# Fitting a minibinder to the strands of LptA

The surface this minibinder covers is made mostly of β-strands, with hydrophobic side chains set among threonines and charged residues. It belongs to the lipopolysaccharide export system protein LptA from Alcaligenaceae. The binder has 72 residues and three helices. All structures and binding effects described here are computed rather than measured.

Target sequence: MTTPDSARLGHKPKLSLSLLRGALALCLSTASLALLPTAPALAQAAASAAAEPDTSVLSDTLTYDDIAKQTIYKGNIILTRGAMTLMADQLAIEQDAEGFQHGTATVTERARVTIRQEDPAKFELMVAEGVRAIYNGKTEEVELIGKAVVNRYVCGKLQDSVQGQRIIYRQKDGTYQAFGGSDSATRDGRVRSVARPRANADAALAECQRKSSPRK

Starting binder: GFTMEDLEAEFMRLYREFRKKFPDATLDFFFDVMSRIQAMKANGEASSENLEAYRAEMRAGYREFVERLEAQ

Modelled complex:
């Protein structure tokens, strides 16, 4: 029974976590400033980074390739890490020569790699889709390739949408790029970006806060 | 009694069957179920009674989900 856990990957892989953070941060502008919390929150933020959640992968089969130093999961992939879930048909996780973790999730024809990242405290849901998703642990970038779509919902209501052939999210500064091409999610091969007015997101947030007002 | 491993095994059975039959359909139902399962783990709501109740809910939801897809 071969385990695909972090012991083979060196330390706790940011690969799966970066897909989570990538999806979440695609909707957060300047999220890097959130790294400067008040003094009371500093210990919790540091503890969160130090106490990263476990990564769990369910699959039909697992193969370790000692030559490539990679674990390949095949069939009906479900990866969970904290509030992130990824579904795909194949997932490859490897450690490069420098010790950085990298991940590649792919699907068979007609399916989509789908990633959901929840942030219940903000009532946010990020949904990302593509034919392939690639995490680069050295650059801390998440890349969606082929029919790429990223949507952000607040209280179940769509607030932002980006569509293209390729979407790159950069965790270090919370920025992203989208590129068009013949394999774009749009029919005309262009990048399409839609953002609803901030008031819509504020109203949606207020609605969920009112419904979940559980204080007694 | 019925355990979290039992619930996850049934989830995987439904998920695998669904992927065979509807390979390009939305996976929204399965994401919702997985989110609920993770919440039950985190909140300590994994009593046999709670898990059996959720199994029933999951099975009914799956049936409805598939029926909607087949009606299209």
């Amino acid at each position: 029974m071969t385990t695909p856990d972090s012991a083979r990957l060196g330390h706790k892989p940011k690969l799966s976590l970066s897909l989570l953070r990538g999806a979440l941060a695609l909707c957060l502008s300047t999220a890097s400033l959130a790294l400067l919390p008040t003094a009371p929150a500093l210990a919790q933020a540091a503890a969160s980074a130090a106490a990263e959640p476990d990564t769990s992968v369910l699959s039909d089969t697992l193969t370790y390739d000692d030559i490539a130093k990679q674990t390949i999961y095949k069939g009906n992939i479900i990866l969970t890490r904290g509030a992130m879930t990824l579904m795909a048909d194949q997932l490859a996780i490897e450690q490069d020569a420098e010790g950085f973790q990298h991940g590649t999730a792919t699907v068979t024809e007609r399916a989509r790699v789908t990633i959901r990242q929840e942030d219940p405290a903000k009532f946010e849901l990020m949904v990302a889709e593509g034919v392939r998703a690639i995490y680069n642990g050295k650059t801390e970038e998440v890349e969606l390739i082929g029919k790429a779509v990223v949507n952000r919902y607040v209280c179940g209501k769509l607030q932002d949408s980006v569509q293209g052939q390729r979407i790159i999210y950069r965790q270090k500064d919370g920025t992203y790029q989208a590129f068009g091409g013949s394999d774009s999610a749009t029919r005309d091969g262009r990048v399409r970006s839609v953002a609803r007015p901030r008031a819509n997101a504020d109203a949606a947030l207020a609605e969920c806060q009112r419904k979940s007002s559980p204080r007694k | 009694g019925f355990t979290m491993e039992d619930l996850e095994a049934e989830f995987m059975r439904l998920y695998r069957e669904f992927r065979k039959k509807f390979p390009d359909a939305t996976l929204d139902f399965f994401f919702d179920v997985m989110s609920r399962i993770q919440a039950m783990k985190a909140n300590g709501e994994a009593s046999s009674e709670n898990l059996e109740a959720y199994r029933a809910e999951m099975r009914a939801g799956y049936r409805e989900f598939v029926e909607r897809l087949e009606a299209q």

At the start, binder residues F11, M12, Y15, L27, F30, F31 and M34 cover the target's L58, I78 and M87. Binder R16 and R19 pair with target D60 and D89, while binder D28 and D32 pair with target R116. Each trial swaps residues in the parent sequence, meaning the best binder so far, and is compared with it.

## Trial 1

Problem: Could you tell me whether D24→I/D28→N improves the affinity of this binder for the target?

Solution: No, predicted affinity drops sharply. Binder D24 rests against target R110, whereas isoleucine finds no lasting contact. Binder D28 forms a salt bridge with target R116, which neutral asparagine only grazes. Binder Y15 also loses its hydrogen bond to the backbone of target I77. Removing negative charge beside these arginines is a plausible cause, though neither swap is tested alone.

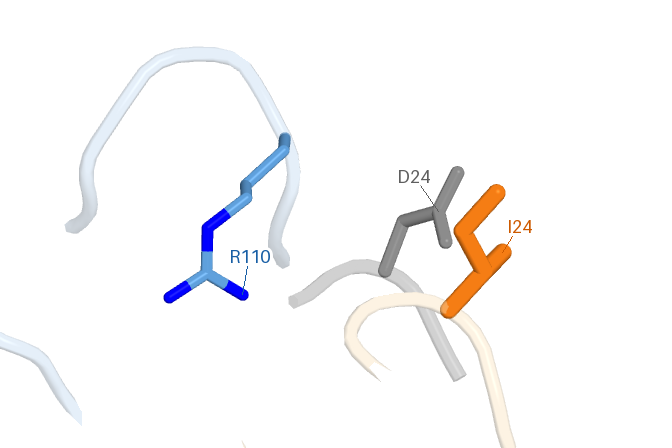
D24→I near target R110, with the old side chain in gray, the new one in orange and the target in blue. In every panel, a dashed line is a polar contact in that particular model; only those that persist from model to model count as bonds in the text.

## Trial 2

Problem: Is binding impaired by L27→Y/F31→Y?

Solution: Yes, predicted binding is severely impaired. In the parent sequence, both residues touch target M87, and binder F31 also lies against target T85, T114 and R116. The variant cannot be placed reliably, so its contacts are unknown. Extra bulk and hydroxyl groups may fit poorly around the target's methionine.

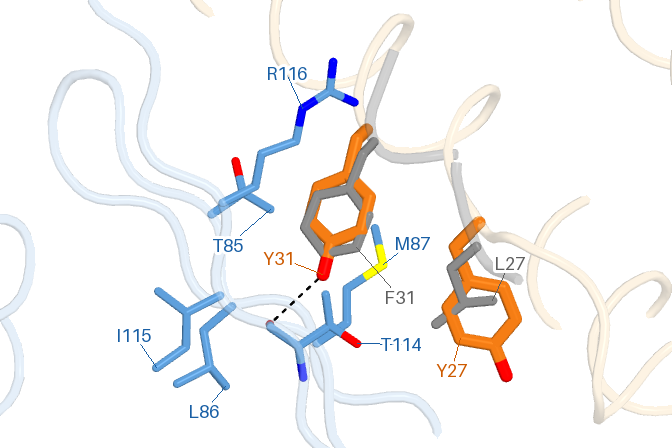
L27→Y/F31→Y with target T85, M87, T114 and R116.

## Trial 3

Problem: Would Y15→F/F31→H disrupt binding to the target?

Solution: No, it is predicted to enhance binding. Binder F15 stays against target N76, I78 and M87 but, lacking a hydroxyl, gives up the hydrogen bond to the backbone of target I77. Binder H31 keeps the old ring's neighbors, reaches target L86 and I115, and hydrogen-bonds to target T85 and T114. The binder also shifts, bringing its M12 against target N76 and its M34 against target T85. Either swap could underlie the gain, and both enter the parent sequence.

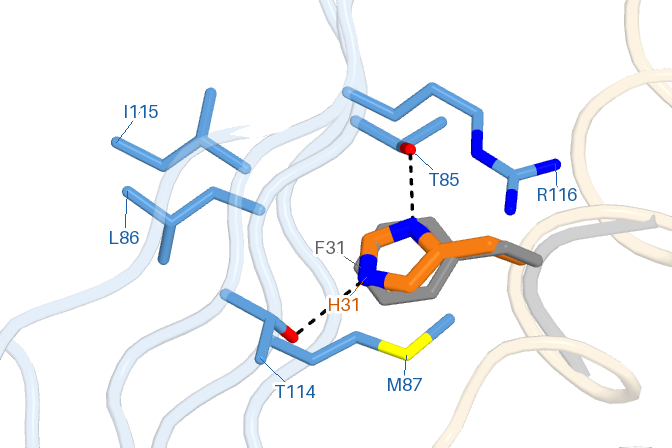
F31→H with target T85, L86, M87, T114, I115 and R116.

## Trial 4

Problem: Does H31→F/M34→N improve binding, or is it a liability?

Solution: It improves predicted binding. Restoring binder F31 gives up the histidine's hydrogen bonds while keeping a ring against target T85, M87, T114 and R116. Binder M34 lies against target I78, T80 and T85, whereas the shorter, polar N34 hydrogen-bonds to T80. Binder M12 also regains contact with target I78.

An amide may suit the threonine hydroxyl better than methionine does, but the swaps' contributions cannot be separated. Both are kept, so the parent sequence now differs from the start by Y15→F/M34→N.

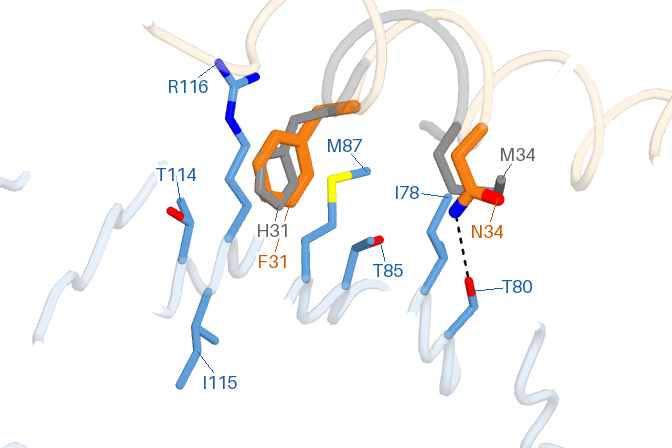
H31→F/M34→N with target I78, T80, T85, M87, T114 and R116.

## Trial 5

Problem: Can you say whether D28→Q/F31→N improves affinity for the target?

Solution: No, computed affinity falls steeply, and no dependable bound arrangement emerges. Glutamine lacks the charge that binder D28 offers target R116, and asparagine lacks the broad ring that binder F31 lays across target T85, M87, T114 and R116. Together the swaps probably undermine the second helix's hold on these strands.

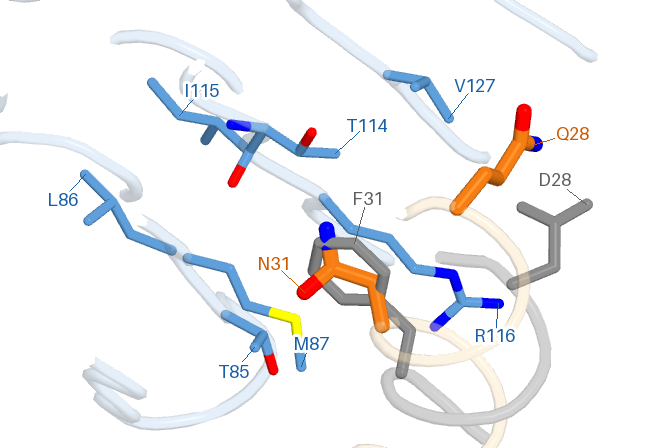
D28→Q/F31→N with target T85, M87, T114 and R116.

## Trial 6

Problem: Is binding impaired by R19→V/P23→G?

Solution: Yes, it is predicted to be badly impaired, and the variant's position on the target is uncertain. Valine cannot replace the salt bridge from binder R19 to target D89. Binder P23 only brushes target R110 and A111, but exchanging rigid proline for flexible glycine may loosen its loop. Either change could contribute.

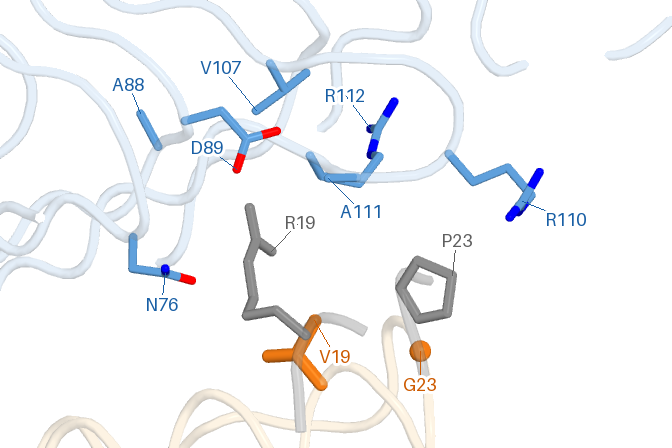
R19→V/P23→G with target D89, R110 and A111 among the surrounding residues.

## Trial 7

Problem: Would E8→K/D24→Y disrupt binding to the target?

Solution: Yes, modelled binding is weakened. Binder E8 has a glancing contact with target L58, and lysine makes no persistent one. Binder Y24 stays against target R110 and adds a hydrogen bond to it, so the contacts alone do not explain the loss. Charge might, since both swaps remove an acid, one of them beside an arginine.

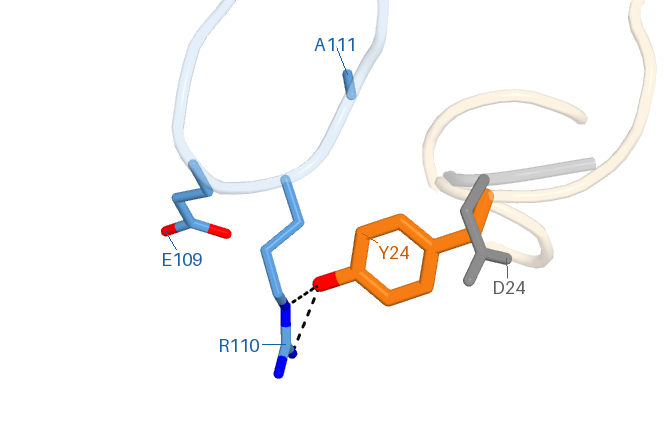
D24→Y with target E109, R110 and A111.

## Trial 8

Problem: Does V33→A/E67→A improve binding, or is it a liability?

Solution: It is a predicted liability. Neither position holds a contact with the target before or after, yet binder M12 loses touch with target I78. The effect is presumably indirect, perhaps through altered packing among the binder's own helices.

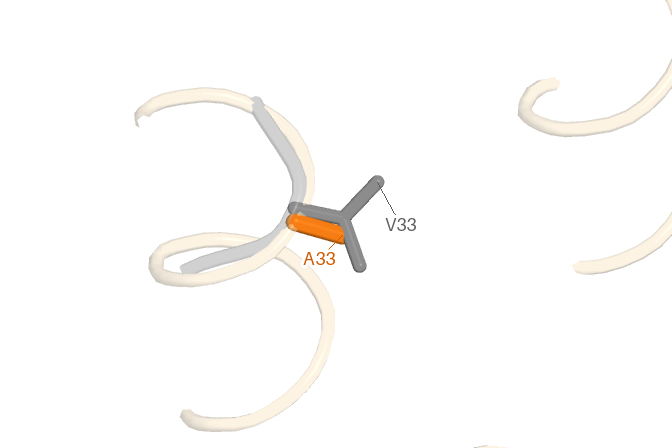
V33→A, with no target residue near enough to draw.

## Trial 9

Problem: I'd be obliged if you could tell me whether F11→W improves this binder's affinity. Does it?

Solution: No, predicted affinity drops a long way. Like the phenylalanine, binder W11 touches target I78. It also reaches target M87, and binder S35 gains a hydrogen bond to target E118. These added contacts do not account for the result, though the larger ring may be hard to accommodate.

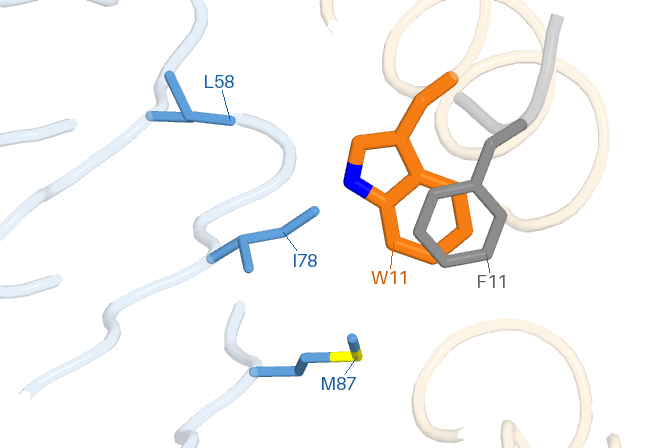
F11→W with target L58, I78 and M87.

## Trial 10

Problem: Is binding impaired by F11→L?

Solution: Not at all; predicted binding is enhanced. Binder L11 sits against target I78 just as phenylalanine does, so no new partner explains the gain. With leucine ahead of phenylalanine and tryptophan far behind, this site appears to prefer a smaller, aliphatic side chain to a ring. The swap joins the parent sequence.

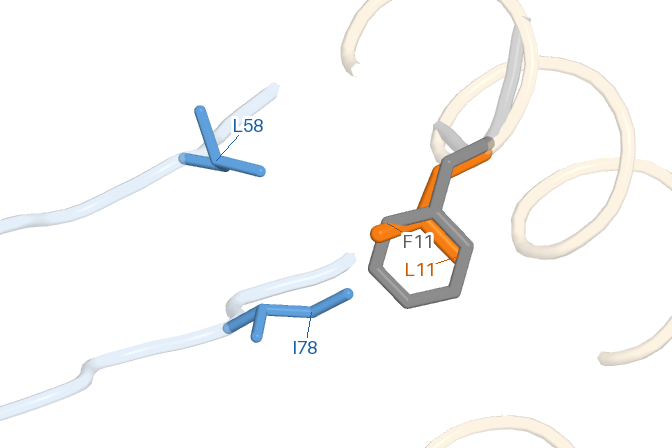
F11→L with target L58 and I78, the old binder overlaid on the new pose.

## Trial 11

Problem: Would M12→V/E49→P disrupt binding to the target?

Solution: Yes, binding is expected to be heavily disrupted. Binder M12 spans target L58, S59, N76 and I78, while the short, branched valine reaches only L58. Binder position 49 makes no lasting target contact in either form, but proline could disturb the third helix. Lost reach is the visible change, although it may not be the whole cause.

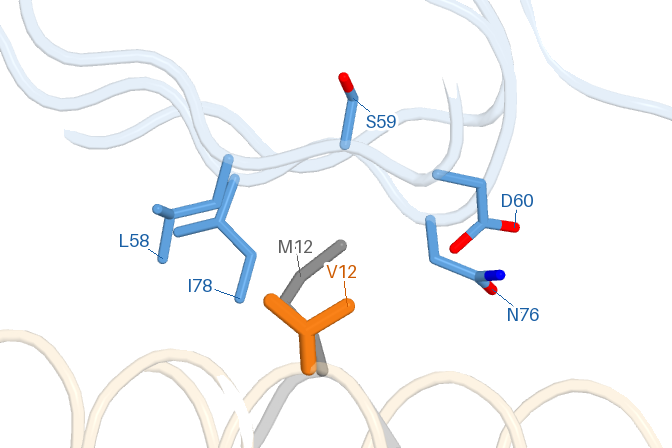
M12→V with target L58, S59, D60, N76 and I78.

## Trial 12

Problem: Does S47→T improve binding, or is it a liability?

Solution: Neither; it is roughly neutral in the prediction. Serine and threonine are both small and polar, and neither engages the target consistently from this binder loop. The parent sequence keeps S47.

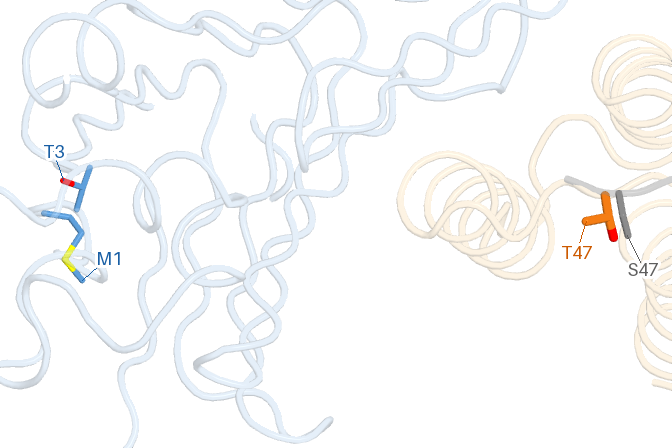
S47→T with target M1 and T3.

## Trial 13

Problem: Would you tell me whether F30→N/N50→M improves affinity for the target?

Solution: No, modelled affinity drops greatly, and the variant has no trustworthy placement. Binder F30 lies against target M87 in the parent sequence, while binder N50 is outside the interface. Replacing a hydrophobic ring with a small amide seems the likelier cause, but an effect of the new methionine cannot be excluded.

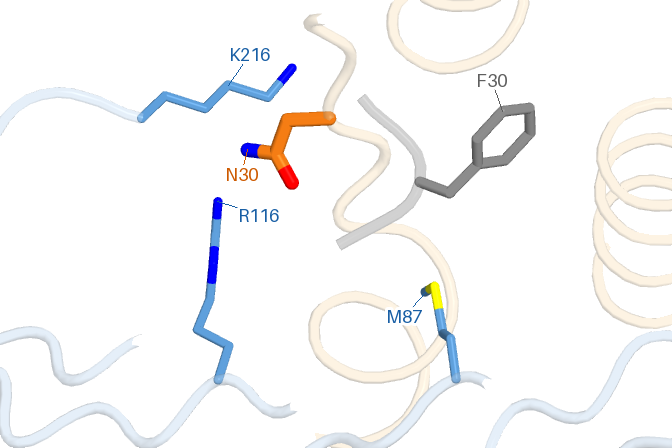
F30→N with target M87, R116 and K216, the variant overlaid on the parent's pose.

## Trial 14

Problem: Is binding impaired by N50→G?

Solution: No, predicted binding is about preserved. The binder shifts on the target, but its position 50 stays out of regular contact. This tolerance fits the suspicion that F30→N drives the loss in trial 13, though glycine says little about methionine. The swap is not carried forward.

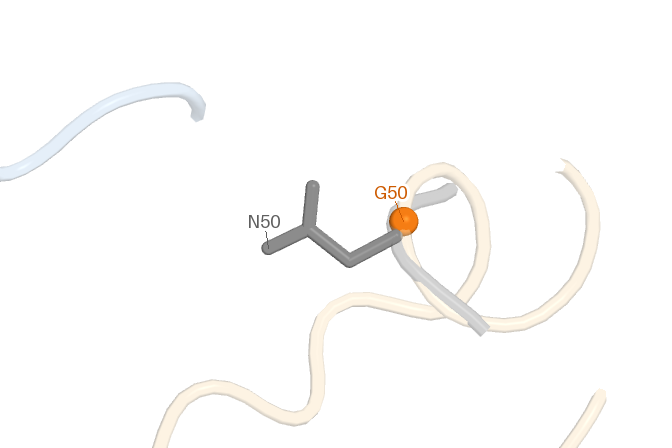
N50→G, the old binder overlaid on the new pose, with no target residue near enough to draw.

## Trial 15

Problem: Would K21→R/E67→A disrupt binding to the target?

Solution: No, computed binding looks largely undisturbed. Neither binder position has a stable target partner before or after. Since E67→A also appears in trial 8, V33→A becomes the likelier source of that loss, unless K21→R compensates here. The parent sequence is unchanged.

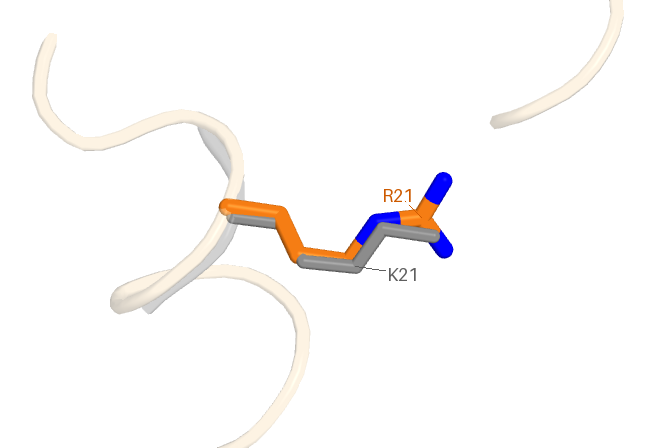
K21→R, with no target residue near enough to draw.

## What the target asks of a binder

The best design is the variant from trial 10, which carries F11→L/Y15→F/M34→N. It is predicted to bind far better than the start, and its interface is modelled with confidence.

Final binder: GFTMEDLEAELMRLFREFRKKFPDATLDFFFDVNSRIQAMKANGEASSENLEAYRAEMRAGYREFVERLEAQ

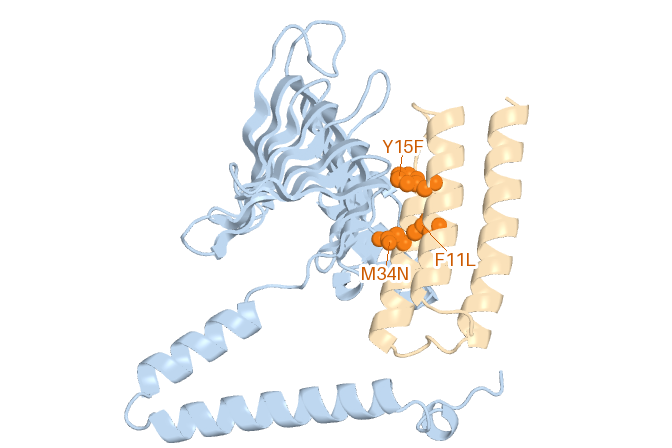
The whole final complex, with the target in pale blue, the binder in pale orange and side chains that differ from the start as orange spheres.

The predictions favor a hydrophobic center of well-sized side chains. On the first helix, that means leucine at 11 against target I78, a long methionine at 12 reaching from target L58 to I78, and phenylalanine at 15 across target N76, I78 and M87. Binder L27, F30 and F31 complete the cover of target M87, although histidine at 31 also appears in an improved variant. Of the retained swaps, only F11→L is tested alone.

Around that center, the favored design matches polar groups and opposite charges. Binder N34 and S35 hydrogen-bond to target T80 and E118, respectively. Binder arginines 16 and 19 meet target D60 and D89, binder D24 meets target R110, and binder D28 and D32 meet target R116.

The predictions argue most directly against tryptophan at binder position 11. Less certainly, because the evidence comes from paired swaps, they discourage removing the binder's charges at 19, 24 and 28, shortening its M12 or V33, putting asparagine at 30 or 31, and placing tyrosines at 27 and 31.